# Fitting a nanobody to a flavin reductase

This site posed a problem of mixed chemistry: aromatic side chains that shed water readily lay among charged groups and exposed backbone, which need polar partners when buried. The target was a flavin reductase family protein from Hyphomicrobiales, and the binder was a 123-residue nanobody. Every structure and every effect on binding described here was predicted by computation rather than measured.

Target sequence: MSHNDIPRDDHRLTAAPVPAASSVTASTYRSAMAQVAAPVHIITTLCGDGRYGMTATAVCSVTDTPPRLLVCINRSSQSYERFLESRILAVNTVAANQQELAATFAGAGGVKDMTERFGQGRWDALETGAPILADAIASFDCRLVDSTRQSSHDVLFCEVIALKTTANVPPLLYFDRRFTSLTS

Starting nanobody: QVQLVETGGGLVQAGGSLRLSCAASGSTSSIFLMGWFRQAPGKEREFVATILWSDDNTYYADSVKGRFTISRDNGKNMVYLQMHSLKPEDTAIYYCAARAAGAESSRDDFDYWGQGTQVTVSS

Numbering runs sequentially along each chain, without an antibody scheme. All mutations were in the nanobody, and each variant was compared with the parent sequence, meaning the best design up to that point.

## Variant 1

With Phe32 to Leu in CDR1 and Arg99 to Thr in CDR3, computed binding went down. Phe32 had rested against target Tyr174 and Phe179, and Arg99 had hydrogen-bonded to the backbone of target Ala106. Shorter side chains might have fallen short of both, but the complex could not be modelled reliably.

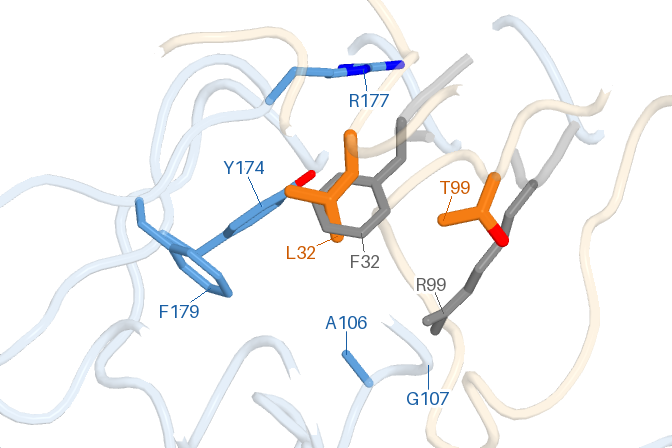
Phe32 to Leu and Arg99 to Thr near target Ala106, Tyr174 and Phe179, with old side chains gray, new ones orange and target residues blue. Dashes in these pictures mark polar contacts in a single prediction; a bond that most other predictions lack is treated as absent in the text.

## Variant 2

Ser54 to Val in CDR2, paired with Ser105 to Gly in CDR3, was disfavored by the calculation. Ser54 had lain against target Arg178, while Ser105 had grazed target Thr55, Asn74 and His153. No dependable binding geometry emerged to explain the loss.

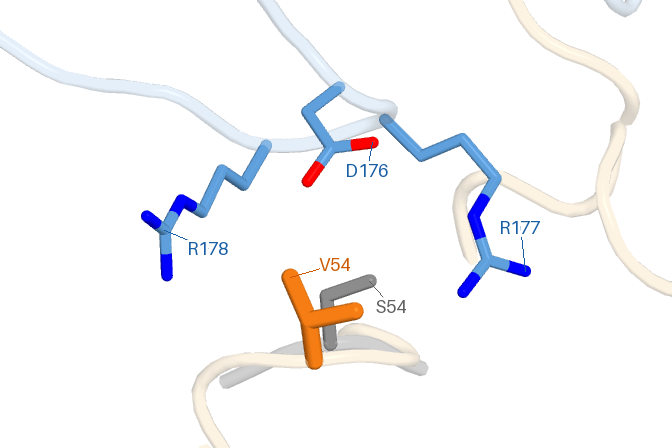
Ser54 to Val near target Asp176, Arg177 and Arg178.

## Variant 3

Ser105 to Ile was predicted to strengthen binding. Where serine had made only glancing contact, isoleucine packed against target Thr55, Ala56, Thr57, Tyr174 and Phe179, and its backbone hydrogen-bonded to Thr57. The branched hydrocarbon probably filled a hollow and steadied the loop, outweighing a lost salt bridge between binder Asp109 and target Lys112. This became the parent sequence.

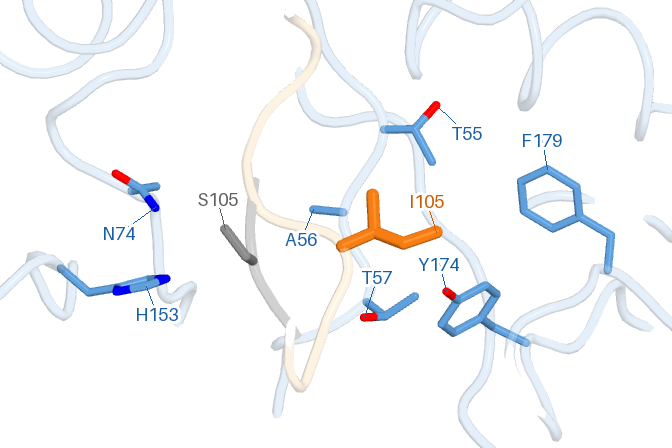
Ser105 to Ile among target Thr55, Thr57, Tyr174 and Phe179.

## Variant 4

Asp109 to Glu in CDR3 left computed binding essentially unchanged. Aspartate had brushed target Ser76, and the longer glutamate reached the backbone of target Gln78. That hydrogen bond may only have replaced one to water, and Asp109 stayed.

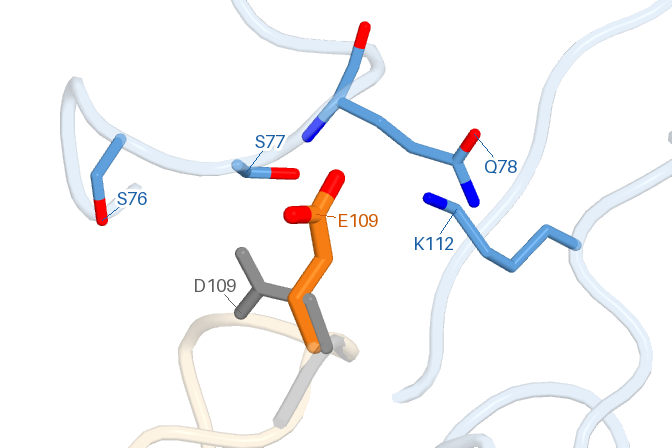
Asp109 to Glu beside target Ser76, Gln78 and Lys112.

## Variant 5

Ser29 to Asp in CDR1, together with Ala103 to Tyr in CDR3, made the modelled interaction stronger. Ser29 had skimmed target Arg177, and the aspartate found no lasting partner. Ala103 had touched target Tyr29 and Met33, whereas tyrosine also covered Arg30 and Ala34 on that helix. The backbones of binder Ala101 and Gly102 gained hydrogen bonds to target Arg177 and Tyr174, respectively. The broad ring seemed the likelier contributor, although neither mutation was tested alone. Both entered the parent sequence.

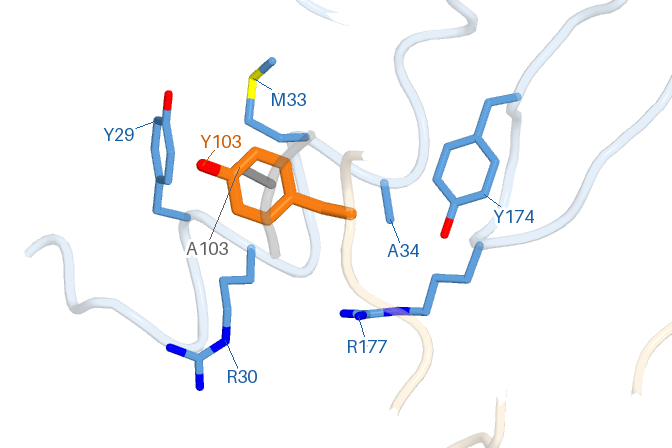
Ala103 to Tyr against target Tyr29, Arg30, Met33 and Ala34.

## Variant 6

Asp108 to Gln in CDR3 sent computed binding sharply down. Aspartate had formed a salt bridge with target Arg117 and a hydrogen bond with target Gln78. Neutral glutamine managed only a hydrogen bond to Arg117, and binder Ile105 lost its backbone pairing with target Thr57. The short, charged side chain apparently helped to anchor the loop.

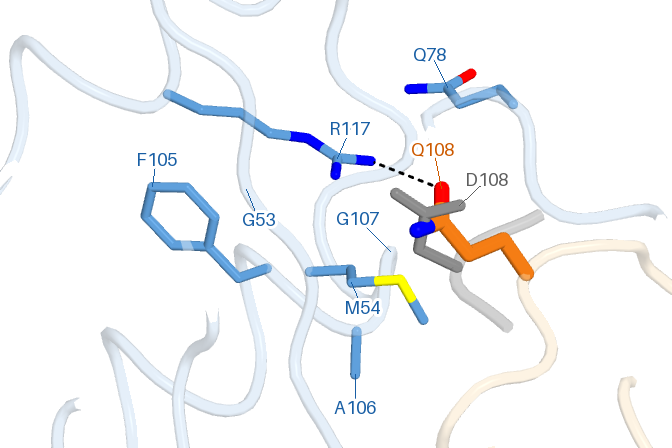
Asp108 to Gln near target Gln78, Ala106 and Arg117.

## Variant 7

The variant carrying Glu104 to Leu in CDR3 was predicted to bind more weakly. Glutamate had hydrogen-bonded to target His153, while leucine merely grazed target Thr57 and Tyr174. In this parent sequence, a polar contact seemed to have been traded for little packing, despite a new salt bridge between binder Asp29 and target Arg30.

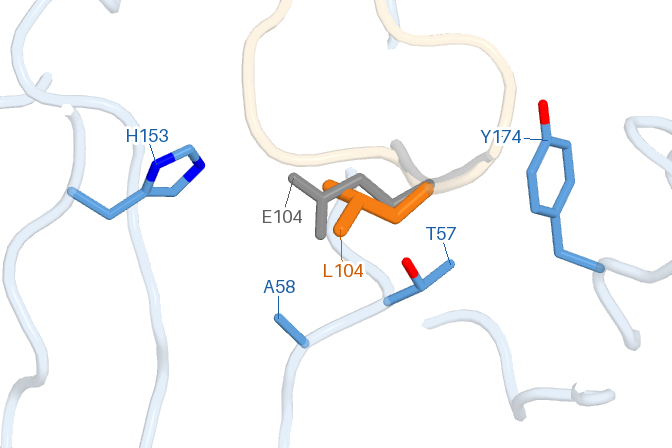
Glu104 to Leu near target Thr57, His153 and Tyr174.

## Variant 8

Gly102 to Phe in CDR3 weakened the modelled interaction. The glycine backbone had hydrogen-bonded to target Tyr174, which the new ring hardly touched, and neighboring binder Ala101 lost its bond to target Arg177. Glycine may have permitted a backbone shape that a bulky residue could not hold.

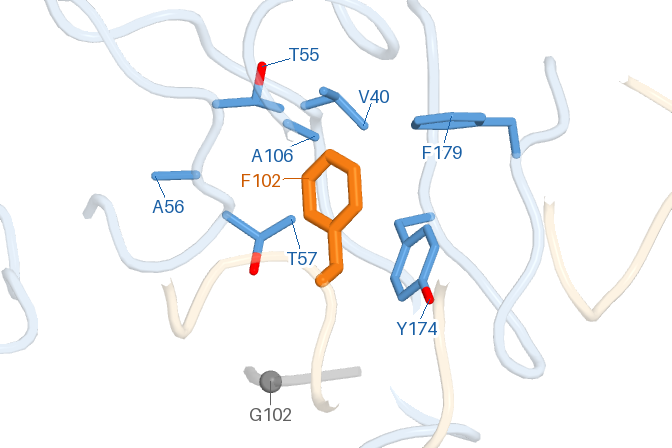
Gly102 to Phe near target Thr57, Tyr174 and Phe179, with the old binder laid onto the new pose.

## Variant 9

The calculation disfavored Ser54 to Asn combined with Ser106 to Gly in CDR3. Asparagine improved on serine's faint contact with target Arg178 and hydrogen-bonded to the backbone of target Arg177. Glycine, however, gave up light contacts with target Asn74, Ser77 and His153, and binder Tyr103 slipped off target Ala34. A looser CDR3 was a possible cause, but the two effects were not separated.

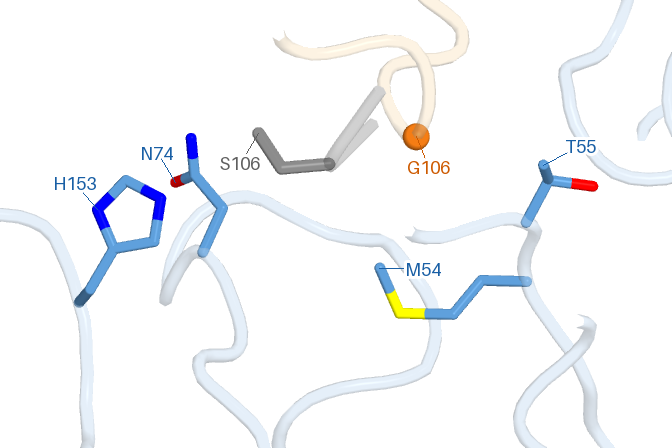
Ser106 to Gly near target Met54, Thr55, Asn74 and His153.

## Variant 10

Tyr59 to Arg in CDR2, with Asp109 to Gly, was predicted to weaken binding. Tyrosine had packed against target Glu100 and Ala108; arginine made a salt bridge to Glu100 and a hydrogen bond to target Thr104. Glycine exchanged a slight contact with target Ser76 for backbone pairing with target Ala106. Binder Asp108 lost its packing against target Arg117, but the contacts, mostly gains, did not readily explain the decline.

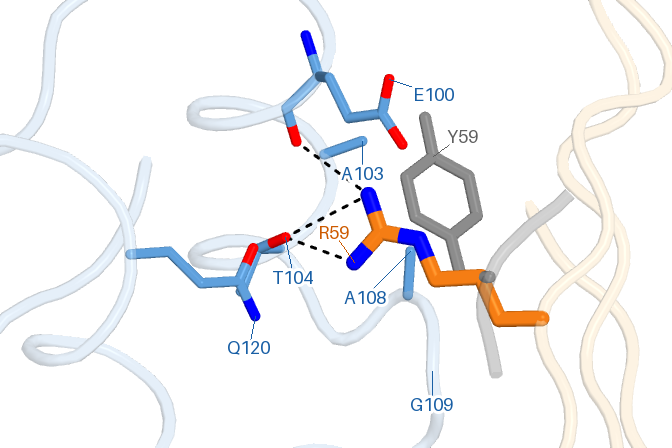
Tyr59 to Arg near target Glu100, Thr104 and Ala108.

## Variant 11

When Ile105 was returned to Ser, computed binding went down steeply. Packing against target Thr55, Thr57, Tyr174 and Phe179 gave way to fleeting contacts, and the backbone bonds to Thr57 vanished. Binder Gly102 and Tyr103 also lost contacts, suggesting that the isoleucine positioned its neighbors.

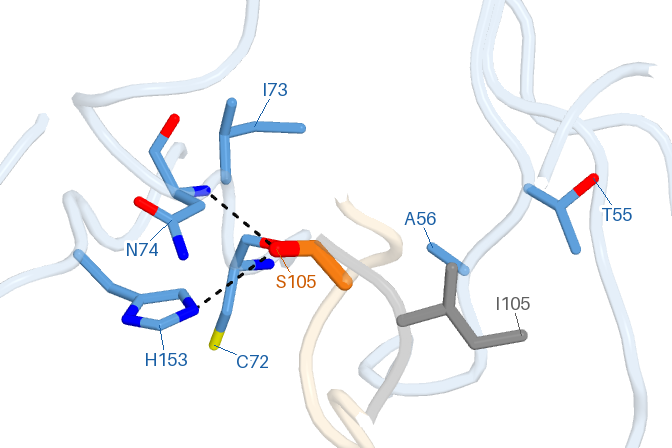
Ile105 to Ser near target Thr55, Ala56, Asn74 and His153, with the old binder laid onto the new pose.

## Variant 12

Thr50 to Phe in CDR2 plus Ile105 to Thr was strongly disfavored by the calculation, which gave no trustworthy complex. Thr50 had hydrogen-bonded to the backbone of target Ala108, something a phenyl ring cannot do. Threonine at 105 kept isoleucine's branching but offered less hydrocarbon to the hollow. Either change could have been responsible.

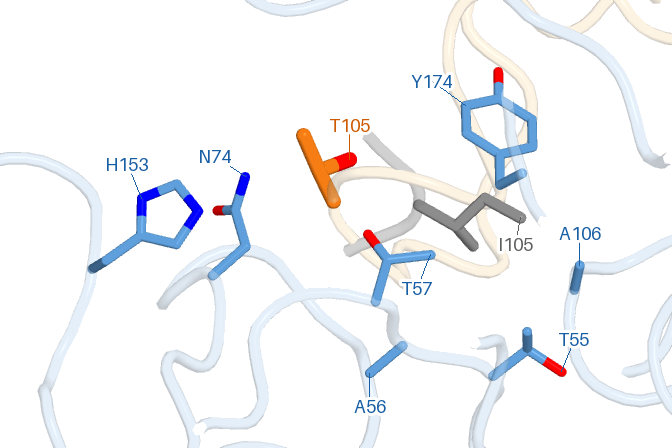
Ile105 to Thr near target Thr55, Thr57 and Tyr174, with the variant laid onto the earlier design's pose.

## Variant 13

With Leu52 to Met in CDR2, the modelled interaction got weaker. Both side chains packed against target Phe179, so the direct contact explained little. The more flexible methionine may have supported CDR2 less well, since binder Asp55 let go of target Gln99 and binder Tyr59 of target Glu100.

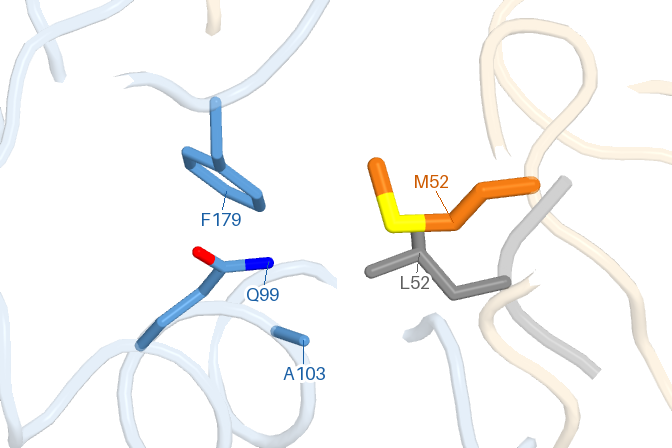
Leu52 to Met near target Gln99, Ala103 and Phe179.

## Variant 14

Leu33 to Tyr in CDR1 was predicted to weaken binding greatly. Leucine had sat against target Gly107 and Ala108. Tyrosine kept those contacts and added hydrogen bonds to the target backbone at Ala106 and Gly107, while binder Phe32 lost its contact with Ala106. Crowding was conceivable, but the contacts did not account for so large a drop.

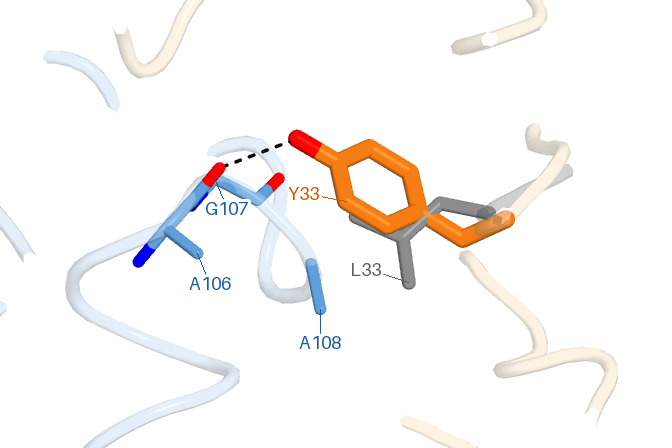
Leu33 to Tyr beside target Ala106, Gly107 and Ala108.

## Variant 15

Leu52 to Tyr and Tyr103 to Asp together made the modelled interaction much weaker and shifted the nanobody on the target. Tyr52 retained leucine's contact with target Phe179 and added target Ala108, but binder Phe32 came away from Phe179. Asp103 made a backbone hydrogen bond to target Thr57 and abandoned the helix that tyrosine had covered. A small anion probably suited that surface poorly, though Tyr52 may have contributed.

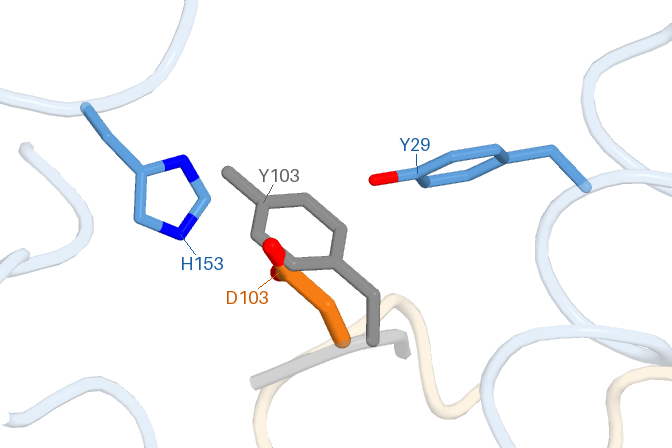
Tyr103 to Asp near target Tyr29 and His153, with the old binder laid onto the new pose.

## Variant 16

A variant combining Leu33 to Met, Ser54 to Glu, Gly102 to Phe and Asp108 to Trp was predicted to bind far more weakly, in a shifted position. Met33 kept leucine's contacts, and Glu54 gained a salt bridge to target Arg178. Phe102 lost glycine's bond to target Tyr174 and lay against target Tyr29, which binder Tyr103 vacated. Trp108 still contacted target Gln78 and Arg117, but without the salt bridge. The result agreed with the single mutations at 102 and 108 without singling out either.

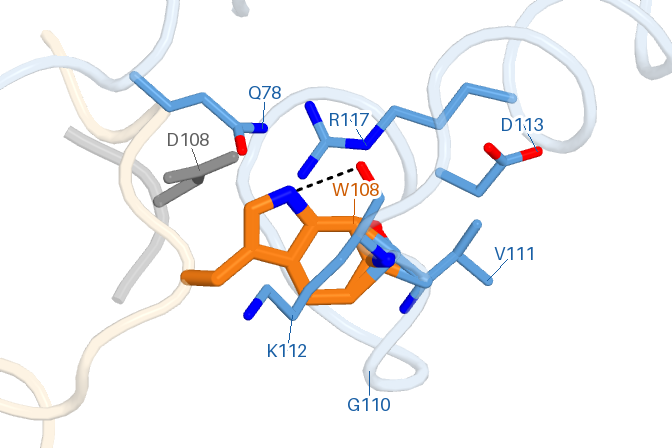
Asp108 to Trp near target Gln78, Val111, Lys112 and Arg117, with the old binder laid onto the new pose.

## Variant 17

Computed binding fell a long way with Thr50 to Val and three CDR3 mutations: Ala101 to Val, Glu104 to Asp and Ser106 to Arg. The first three positions had hydrogen-bonded to target Ala108, Arg177 and His153, respectively, and Ser106 had lightly touched target Met54 and Asn74. Losing a hydroxyl or forcing in an arginine could have hurt, but the model was too uncertain to tell.

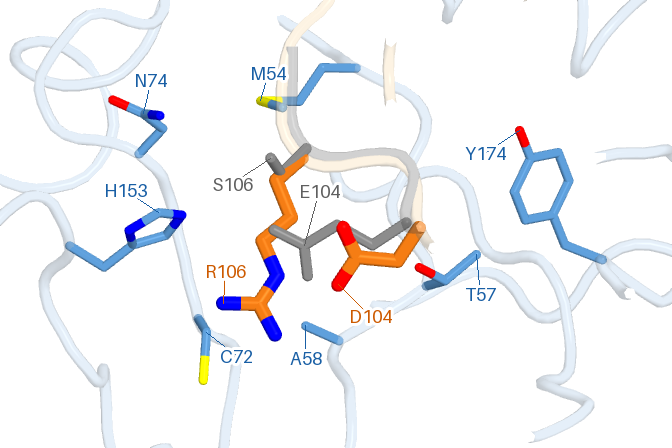
Ser106 to Arg and Glu104 to Asp near target Met54, Asn74 and His153.

## Variant 18

Met34 to Val in CDR1, Ser54 to Asn, Glu104 to Leu and Arg107 to Gly in CDR3 were together favored by the calculation. Position 34 had no persistent target contact before or after. Asn54 bonded to the backbone of target Arg177, which also gained a salt bridge from binder Asp29. Leu104 again lost the bond to target His153, and Gly107, like the arginine, only brushed the surface around target Met54 and Asn74.

Leu104 had been disfavored alone and Asn54 in a pair, so context evidently mattered. Glycine might have relaxed CDR3, or valine adjusted the nanobody's own packing, but no mutation could be credited individually. All four were kept.

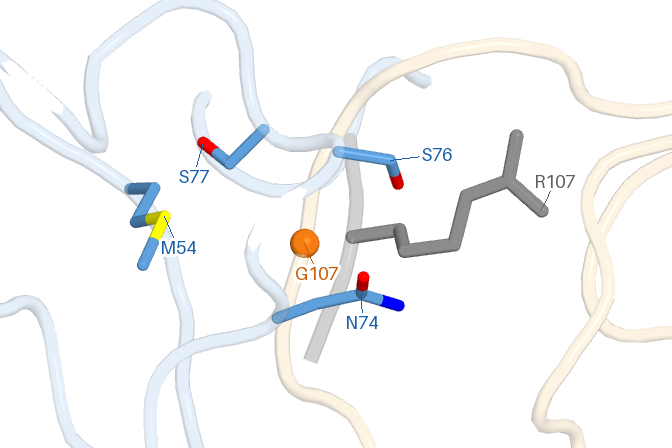
Arg107 to Gly near target Met54, Asn74, Ser76 and Ser77.

## What this target wants from a binder

Variant 18 was the best design overall, predicted to bind far more tightly than the starting nanobody, with a confidently modelled interface.

Final nanobody: QVQLVETGGGLVQAGGSLRLSCAASGSTDSIFLVGWFRQAPGKEREFVATILWNDDNTYYADSVKGRFTISRDNGKNMVYLQMHSLKPEDTAIYYCAARAAGYLISGDDFDYWGQGTQVTVSS

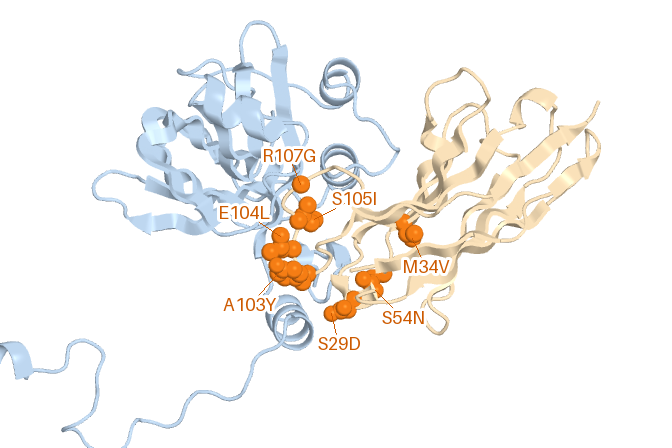
The final complex, with the target pale blue, the binder pale orange and side chains that differ from the start shown as orange spheres.

The predictions favored an interface carried largely by CDR3. The clearest preferences were for a branched hydrophobe at binder position 105, between target Thr55, Thr57, Tyr174 and Phe179, and for aspartate at 108, facing target Arg117 and Gln78. They also favored glycine at 102 and, on less direct evidence, an aromatic ring at 103 across the target helix from Tyr29 to Ala34.

Around this core, the favored design kept leucines at 33 and 52, Phe32 against the target's aromatic pair, and Tyr59 against target Glu100. Binder Thr50, Asn54 and Arg99 supplied hydrogen bonds to the target backbone, and binder Asp29 paired with target Arg30 and Arg177, although none of these was tested alone.

The calculations argued against a small polar residue at 105, a neutral one at 108, and bulky rings at 33 or 102. Extra hydrogen bonds and salt bridges were no guarantee of tighter predicted binding, particularly when established contacts were lost in making them.